Engineer: The target is TusC, a sulfurtransferase complex subunit from Sessilibacter corallicola: MTPKNLLFVIRQTPYGPLPGKEIVDALLACSAYGQNISILFINDGVFHLSPNQQTQLIKKSSVEKMLSALAIYDIDEIYACEESIALRNITLSGGPLTVTLLDRSKINALMSKQNKLLSF

The starting design is a 72-residue minibinder: SYHLVEAAVDFYKKNGPRGLGRMMIEQGYSSDHQLIILEILYNNEKKGEEPSEEEKDILQAVIVQAIEEAAQ

Modelled complex:
């Protein structure tokens, strides 16, 4: 069976009343069955990339769980919307992930290549 | 004894994190239990180490909890 190209489009902040459990659940399931996973952080989703000190003060957060899953399953095709980063003044240096910044046209190209988009 | 832990370690060494992940999903383990187990084994693999006594205690407890919760 041929692996499918799945893009996780992460639009929501990790800090709201809706924790990222759904992202972690889907990531673990899709990765365990050998799908080709890419991640796109866009809009408020780019807050996952902030070097936020609050995660050091509480139980392992949904962000920390997501980072562990990405590392364990060797997911390295990780992208972020440059406009969303700039608008929110996100500093990527010292952040938890190495990402490739994409403009709007490259985001459209990325999405068009996928078998399925999973939006969060 | 640590027979559940030894089985998990041996399975991980033979099948990697994806193989163990599939097995845990099929057995009904929660995502939280899957990650705790995978994270310990992954970190040990990266360091070339066997699980410490503390890590074995954590693995044993989590695996028992996962089996019990999956049975309900």
């Amino acid at each position: 069976m041929t692996p499918k190209n799945l893009l996780f489009v992460i639009r929501q902040t990790p800090y709201g009343p809706l924790p990222g459990k759904e992202i972690v659940d889907a990531l673990l399931a899709c990765s365990a069955y050998g799908q080709n996973i890419s991640i796109l952080f866009i809009n408020d989703g780019v807050f996952h990339l902030s070097p936020n000190q609050q995660t050091q003060l509480i139980k392992k957060s949904s962000v920390e769980k997501m980072l562990s899953a990405l590392a364990i399953y060797d997911i390295d095709e990780i992208y972020a919307c440059e406009e969303s980063i700039a608008l929110r003044n996100i500093t990527l240096s010292g952040g938890p992930l190495t990402v490739t910044l994409l403009d709007r046209s490259k985001i459209n190209a990325l999405m068009s290549k996928q078998n399925k988009l999973l939006s969060f | 004894s640590y027979h559940l832990v030894e089985a998990a370690v041996d399975f991980y060494k033979k099948n990697g994190p994806r193989g163990l992940g599939r097995m845990m999903i099929e057995q009904g383990y929660s995502s939280d239990h899957q990650l705790i187990i995978l994270e310990i084994l992954y970190n040990n693999e990266k360091k070339g180490e066997e699980p410490s006594e503390e890590e074995k205690d954590i693995l044993q407890a989590v695996i028992v909890q996962a089996i019990e919760e999956a049975a309900q």

How does it sit?

Analyst: All structures and binding outcomes here are computed predictions, not assay measurements. On binder helix 2, Pro17, Arg18, Arg22 and Ile25 meet target Ser31, Ala32, Tyr33, Ile72 and Tyr73. On helix 3, Gln34, Leu35, Leu38 and Tyr42 cover a largely nonpolar patch around target Leu28 and Ile72. Binder Ser31, Asp32 and Glu39 pair with target Asp25, Lys65 and Lys60, respectively.

Engineer: Taking that as the parent, what do S31Q and L35R do?

Analyst: Binder Ser31 hydrogen-bonds to target Asp25, and Leu35 rests against target Leu28, Lys65 and Ala69. The variant scores below the parent and is dropped. It has no reliable pose. Arginine may suit a greasy site beside a lysine poorly, though neither edit is isolated.

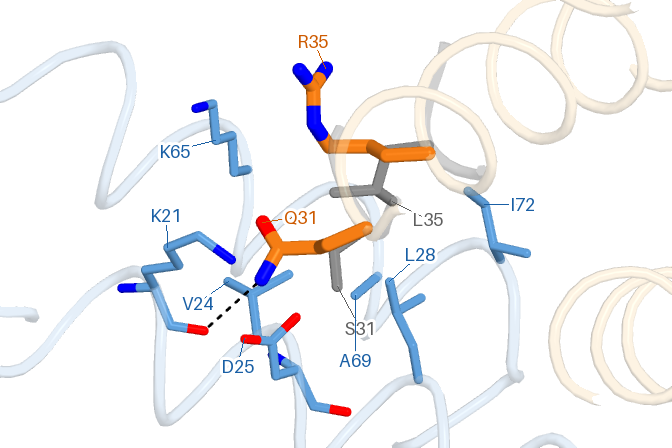
L35R and S31Q near target Asp25, Leu28 and Lys65, with old side chains gray, new ones orange and target residues blue. These views use one predicted model apiece and draw its polar contacts as dashes; only those that persist from model to model count as bonds in the text.

Engineer: What about G21N, L38F and E39H?

Analyst: Gly21 grazes target Ala32 and Tyr73, Leu38 contacts target Ile72 and Tyr73, and Glu39 bonds with target Lys60 and Ser68. Predicted affinity decreases sharply, so the parent stays. No dependable pose emerges; crowding and a lost salt bridge are both plausible causes.

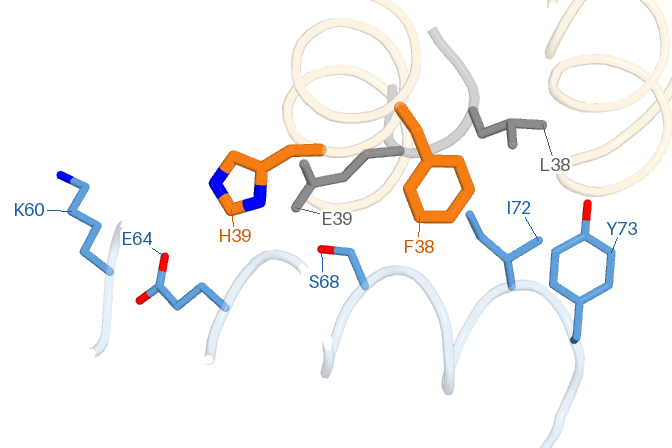
E39H and L38F with target Lys60, Ser68, Ile72 and Tyr73.

Engineer: And P17K?

Analyst: Pro17 lies against target Ile72, its backbone hydrogen-bonding to target Tyr73. The edit is predicted to boost binding and is carried forward. Lys17 packs against both residues, hydrogen-bonds to the Ile72 backbone and forms a salt bridge with target Asp74. Its hydrocarbon stem and charged tip probably suit this nonpolar patch with an acidic edge.

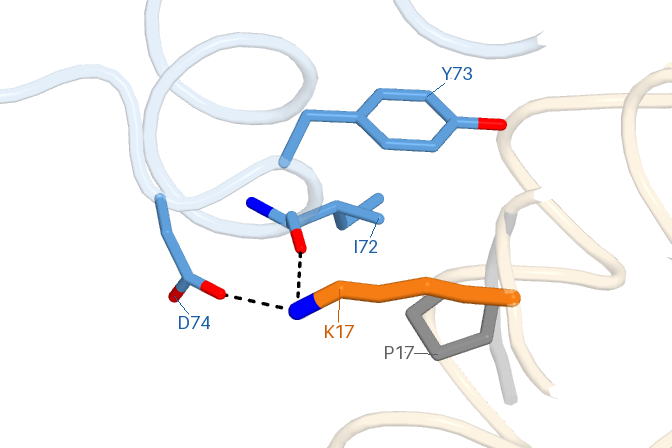
P17K beside target Ile72, Tyr73 and Asp74.

Engineer: How do G21A and E26L fare?

Analyst: Gly21 skims target Ala32 and Tyr73, while Glu26 hydrogen-bonds to target Tyr33. Predicted affinity increases, making this the parent. Ala21 settles against Ala32, and Leu26 only brushes Tyr33. Binder Arg18 loses its hydrogen bond to Tyr73, and Gln34 and Leu38 lose some packing. This variant alone cannot say which edit helps.

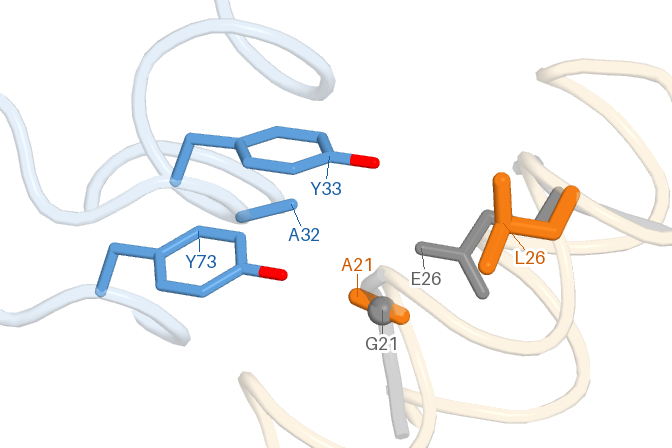
G21A and E26L with target Ala32, Tyr33 and Tyr73.

Engineer: What does Y42K do?

Analyst: In this parent, Tyr42 touches target Ile72 and hydrogen-bonds to target Asp74. Predicted affinity is about unchanged, and the parent stays. Lys42 keeps the Ile72 contact, forms a salt bridge with Asp74 and bonds to the target's Ala71 backbone. Helix 3 gains packing while Lys17 loses some, so the changes may cancel.

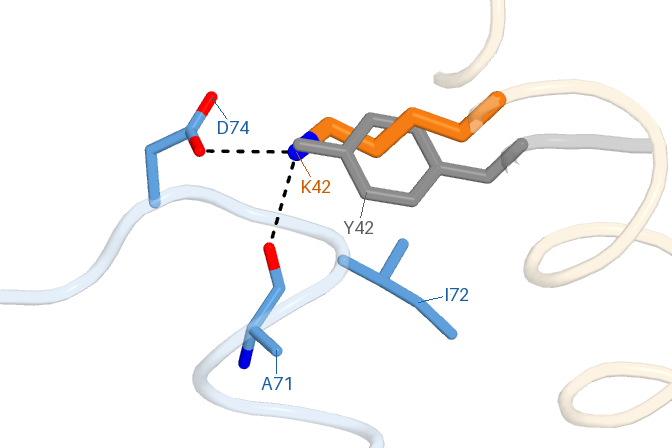
Y42K beside target Ala71, Ile72 and Asp74.

Engineer: And S31N with Y42N?

Analyst: Binder Ser31 bonds to target Asp25, and Tyr42 meets target Ile72 and Asp74. The variant scores about level with the parent and is not kept. Asn31 retains the bond and packs against target Asp25 and Leu28. Asn42 hardly reaches the target, but binder Lys46 pairs with Asp74, perhaps compensating.

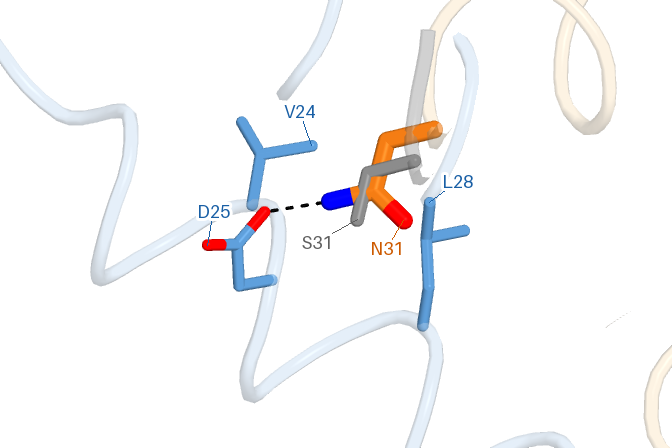
S31N with target Val24, Asp25 and Leu28.

Engineer: What happens with the reversal L26E?

Analyst: Leu26 makes only glancing contact with target Tyr33. The edit is predicted to diminish binding greatly, so leucine stays. Glu26 touches Tyr33 just as lightly, leaving the drop unexplained by contacts. Still, it suggests that E26L drives the earlier gain.

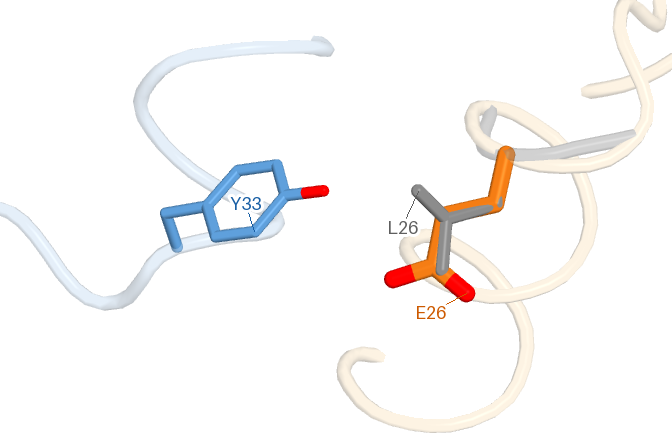
L26E beside target Tyr33.

Engineer: What about R22K, I25F and Q60A?

Analyst: Arg22 hydrogen-bonds to the target's Ala32 backbone and lies against Ala32 and Tyr33. Ile25 now just skims those two and target Ala29; binder Gln60 has no lasting contact. The variant scores far below the parent and is discarded. Lys22 keeps only Tyr33, Phe25 presses on Ala29 and Tyr33, and Arg18 loses its Ala32 packing. The missing arginine bond or the ring's bulk could be responsible.

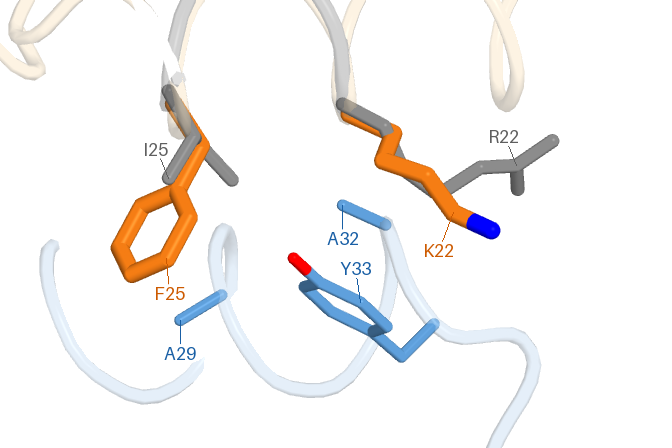
R22K and I25F with target Ala29, Ala32 and Tyr33.

Engineer: And K17H, A21D and I25T?

Analyst: Lys17 engages target Ile72, Tyr73 and Asp74, Ala21 sits on target Ala32, and Ile25 makes light contact nearby. Predicted affinity decreases steeply, and the parent stands. The variant cannot be placed with confidence. Burying an aspartate and giving up lysine's salt bridge may both be costly.

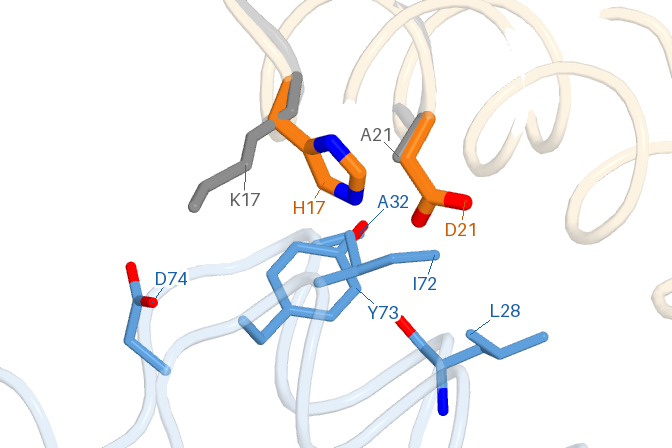
K17H and A21D, overlaid on the parent's pose, with target Ala32, Ile72, Tyr73 and Asp74.

Engineer: How about K17R with I25F?

Analyst: Lys17 combines polar bonds with packing against target Ile72 and Tyr73; Ile25 brushes target Ala29, Ala32 and Tyr33. The pair is predicted to diminish binding greatly and is dropped. Arg17 keeps the polar bonds without the packing, while Phe25 contacts target Leu28, Ala29 and Ala32. Both Phe25 variants fare badly, hinting at excess bulk, but neither isolates it.

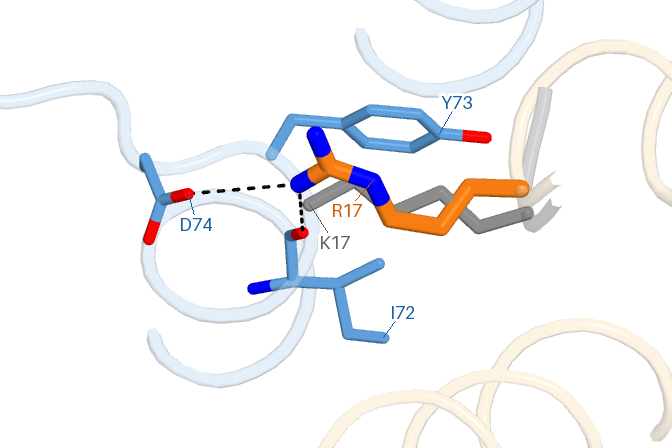
K17R beside target Ile72, Tyr73 and Asp74.

Engineer: What do I25V, Q34H and E39D do?

Analyst: Ile25 has those same light contacts, Gln34 grazes target Leu28, and Glu39 bonds with target Lys60 and Ser68. The variant scores far below the parent, which stays. Val25 remains loosely engaged, and His34 meets Leu28 and hydrogen-bonds to target Tyr73. Asp39 loses both bonds, probably through shorter reach. That may contribute, as may packing lost by binder Lys17 and Arg18.

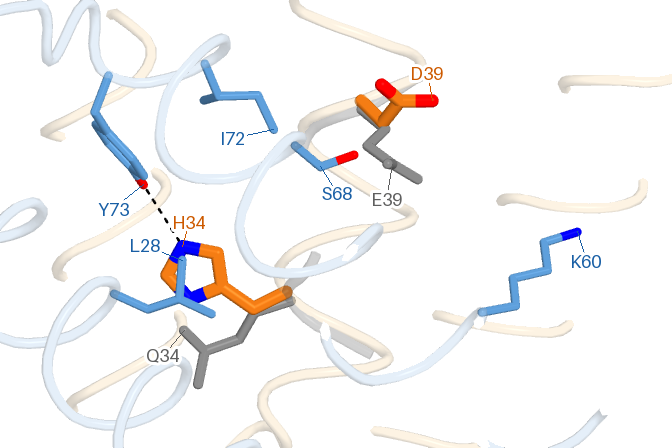
E39D and Q34H with target Leu28, Lys60, Ser68 and Tyr73.

Engineer: And L38F alone?

Analyst: Leu38 only lightly touches target Ile72 and Tyr73 in this parent. Predicted affinity decreases sharply, so the edit is rejected. There is no trustworthy pose, but the rigid ring may not fit.

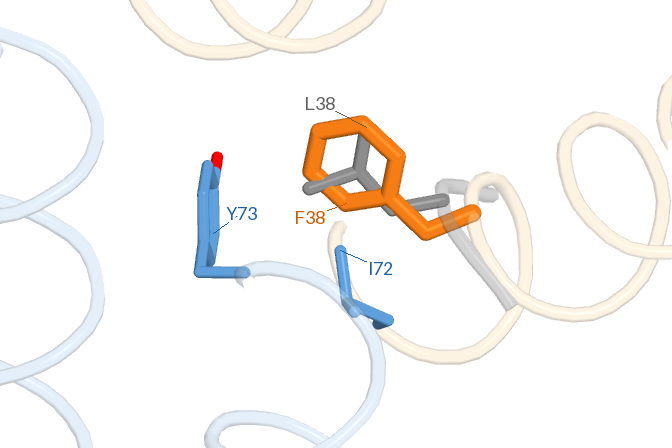
L38F with target Ile72 and Tyr73.

Engineer: What about L38A?

Analyst: This trims the same leucine beside target Ile72 and Tyr73. It scores far below the parent, and leucine remains. Ala38 packs against Ile72, while Arg18 loses its Tyr73 packing. With both larger and smaller replacements disfavored, leucine's size and shape seem to matter.

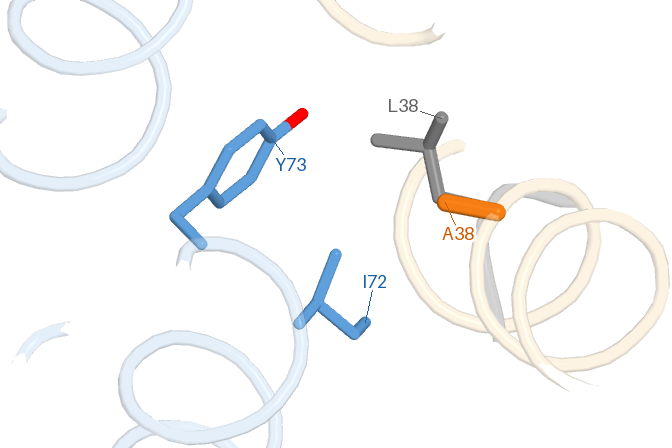
L38A with target Ile72 and Tyr73.

Engineer: How do A21G, Y42F and V64T fare?

Analyst: Ala21 rests on target Ala32, Tyr42 meets target Ile72 and Asp74, and Val64, on binder helix 4, has no persistent contact. The variant scores above the parent and replaces it. Gly21 makes only faint contact, Phe42 covers target Ala71 and Ile72, and Thr64 stays unengaged. Arg18 regains its bond to the target's Tyr73 backbone, and Gln34 and Leu38 gain packing. Glycine may let the helices settle closer, though no edit can be credited alone.

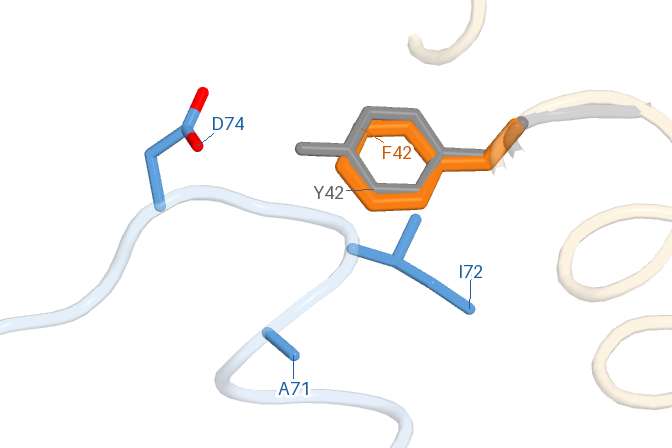
Y42F beside target Ala71, Ile72 and Asp74.

Engineer: And G21V?

Analyst: Gly21 grazes target Ala32 and Tyr73. The edit is predicted to diminish binding greatly, so glycine stays. Val21 packs against target Leu28 and Ala32, but Arg18 loses its Tyr73 bond and Glu39 its packing against target Ser68. The branched side chain probably acts as a wedge.

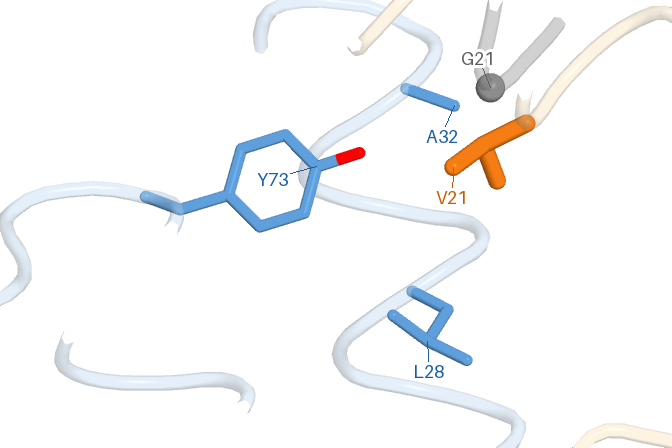
G21V with target Leu28, Ala32 and Tyr73.

Engineer: What about F11Y, F42Y and N43K?

Analyst: Phe42 covers target Ala71 and Ile72; binder Phe11, on helix 1, and Asn43 lack stable target contacts. Predicted affinity is essentially unchanged, and the parent is retained. Tyr42 touches Ile72 and hydrogen-bonds to target Asp74, while Tyr11 and Lys43 stay unengaged. Position 42 again appears tolerant.

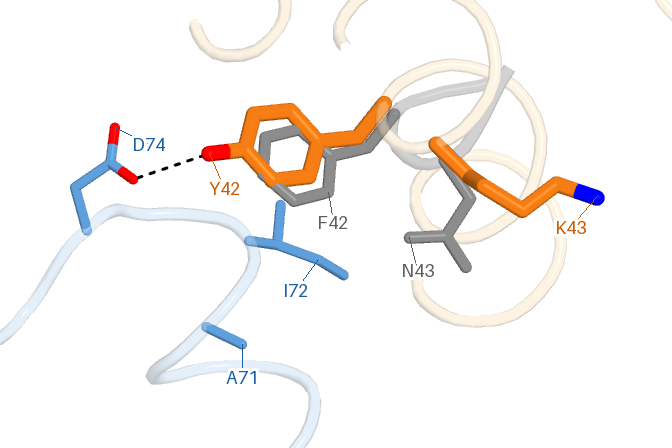
F42Y and N43K with target Ala71, Ile72 and Asp74.

Engineer: Which design is best overall?

Analyst: The one carrying P17K, E26L, Y42F and V64T, which scores far above the start and has a confidently predicted interface: SYHLVEAAVDFYKKNGKRGLGRMMILQGYSSDHQLIILEILFNNEKKGEEPSEEEKDILQAVITQAIEEAAQ

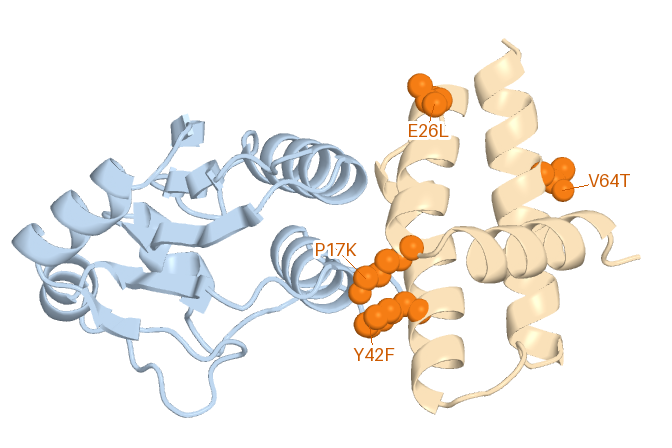
The final complex, with the target pale blue, the binder pale orange and side chains differing from the start as orange spheres.

Engineer: What does this target want from a binder?

Analyst: On helix 2, the predictions favor Lys17 reaching across target Ile72 and Tyr73 to Asp74, with Arg18 and Arg22 bonding to the target's backbone. They prefer a tiny residue at 21, retain Ile25, and favor leucine over glutamate at 26 for unclear reasons.

On helix 3, they favor Leu35 and Leu38 on the nonpolar patch, flanked by Ser31 and the acids Asp32 and Glu39, which pair with target lysines. Position 42 accepts varied side chains.

The clearest things to avoid are valine at 21, glutamate at 26, and phenylalanine or alanine at 38. Replacing Arg22, Ile25, Leu35 or Glu39 also looks risky, though that evidence comes only from combined edits.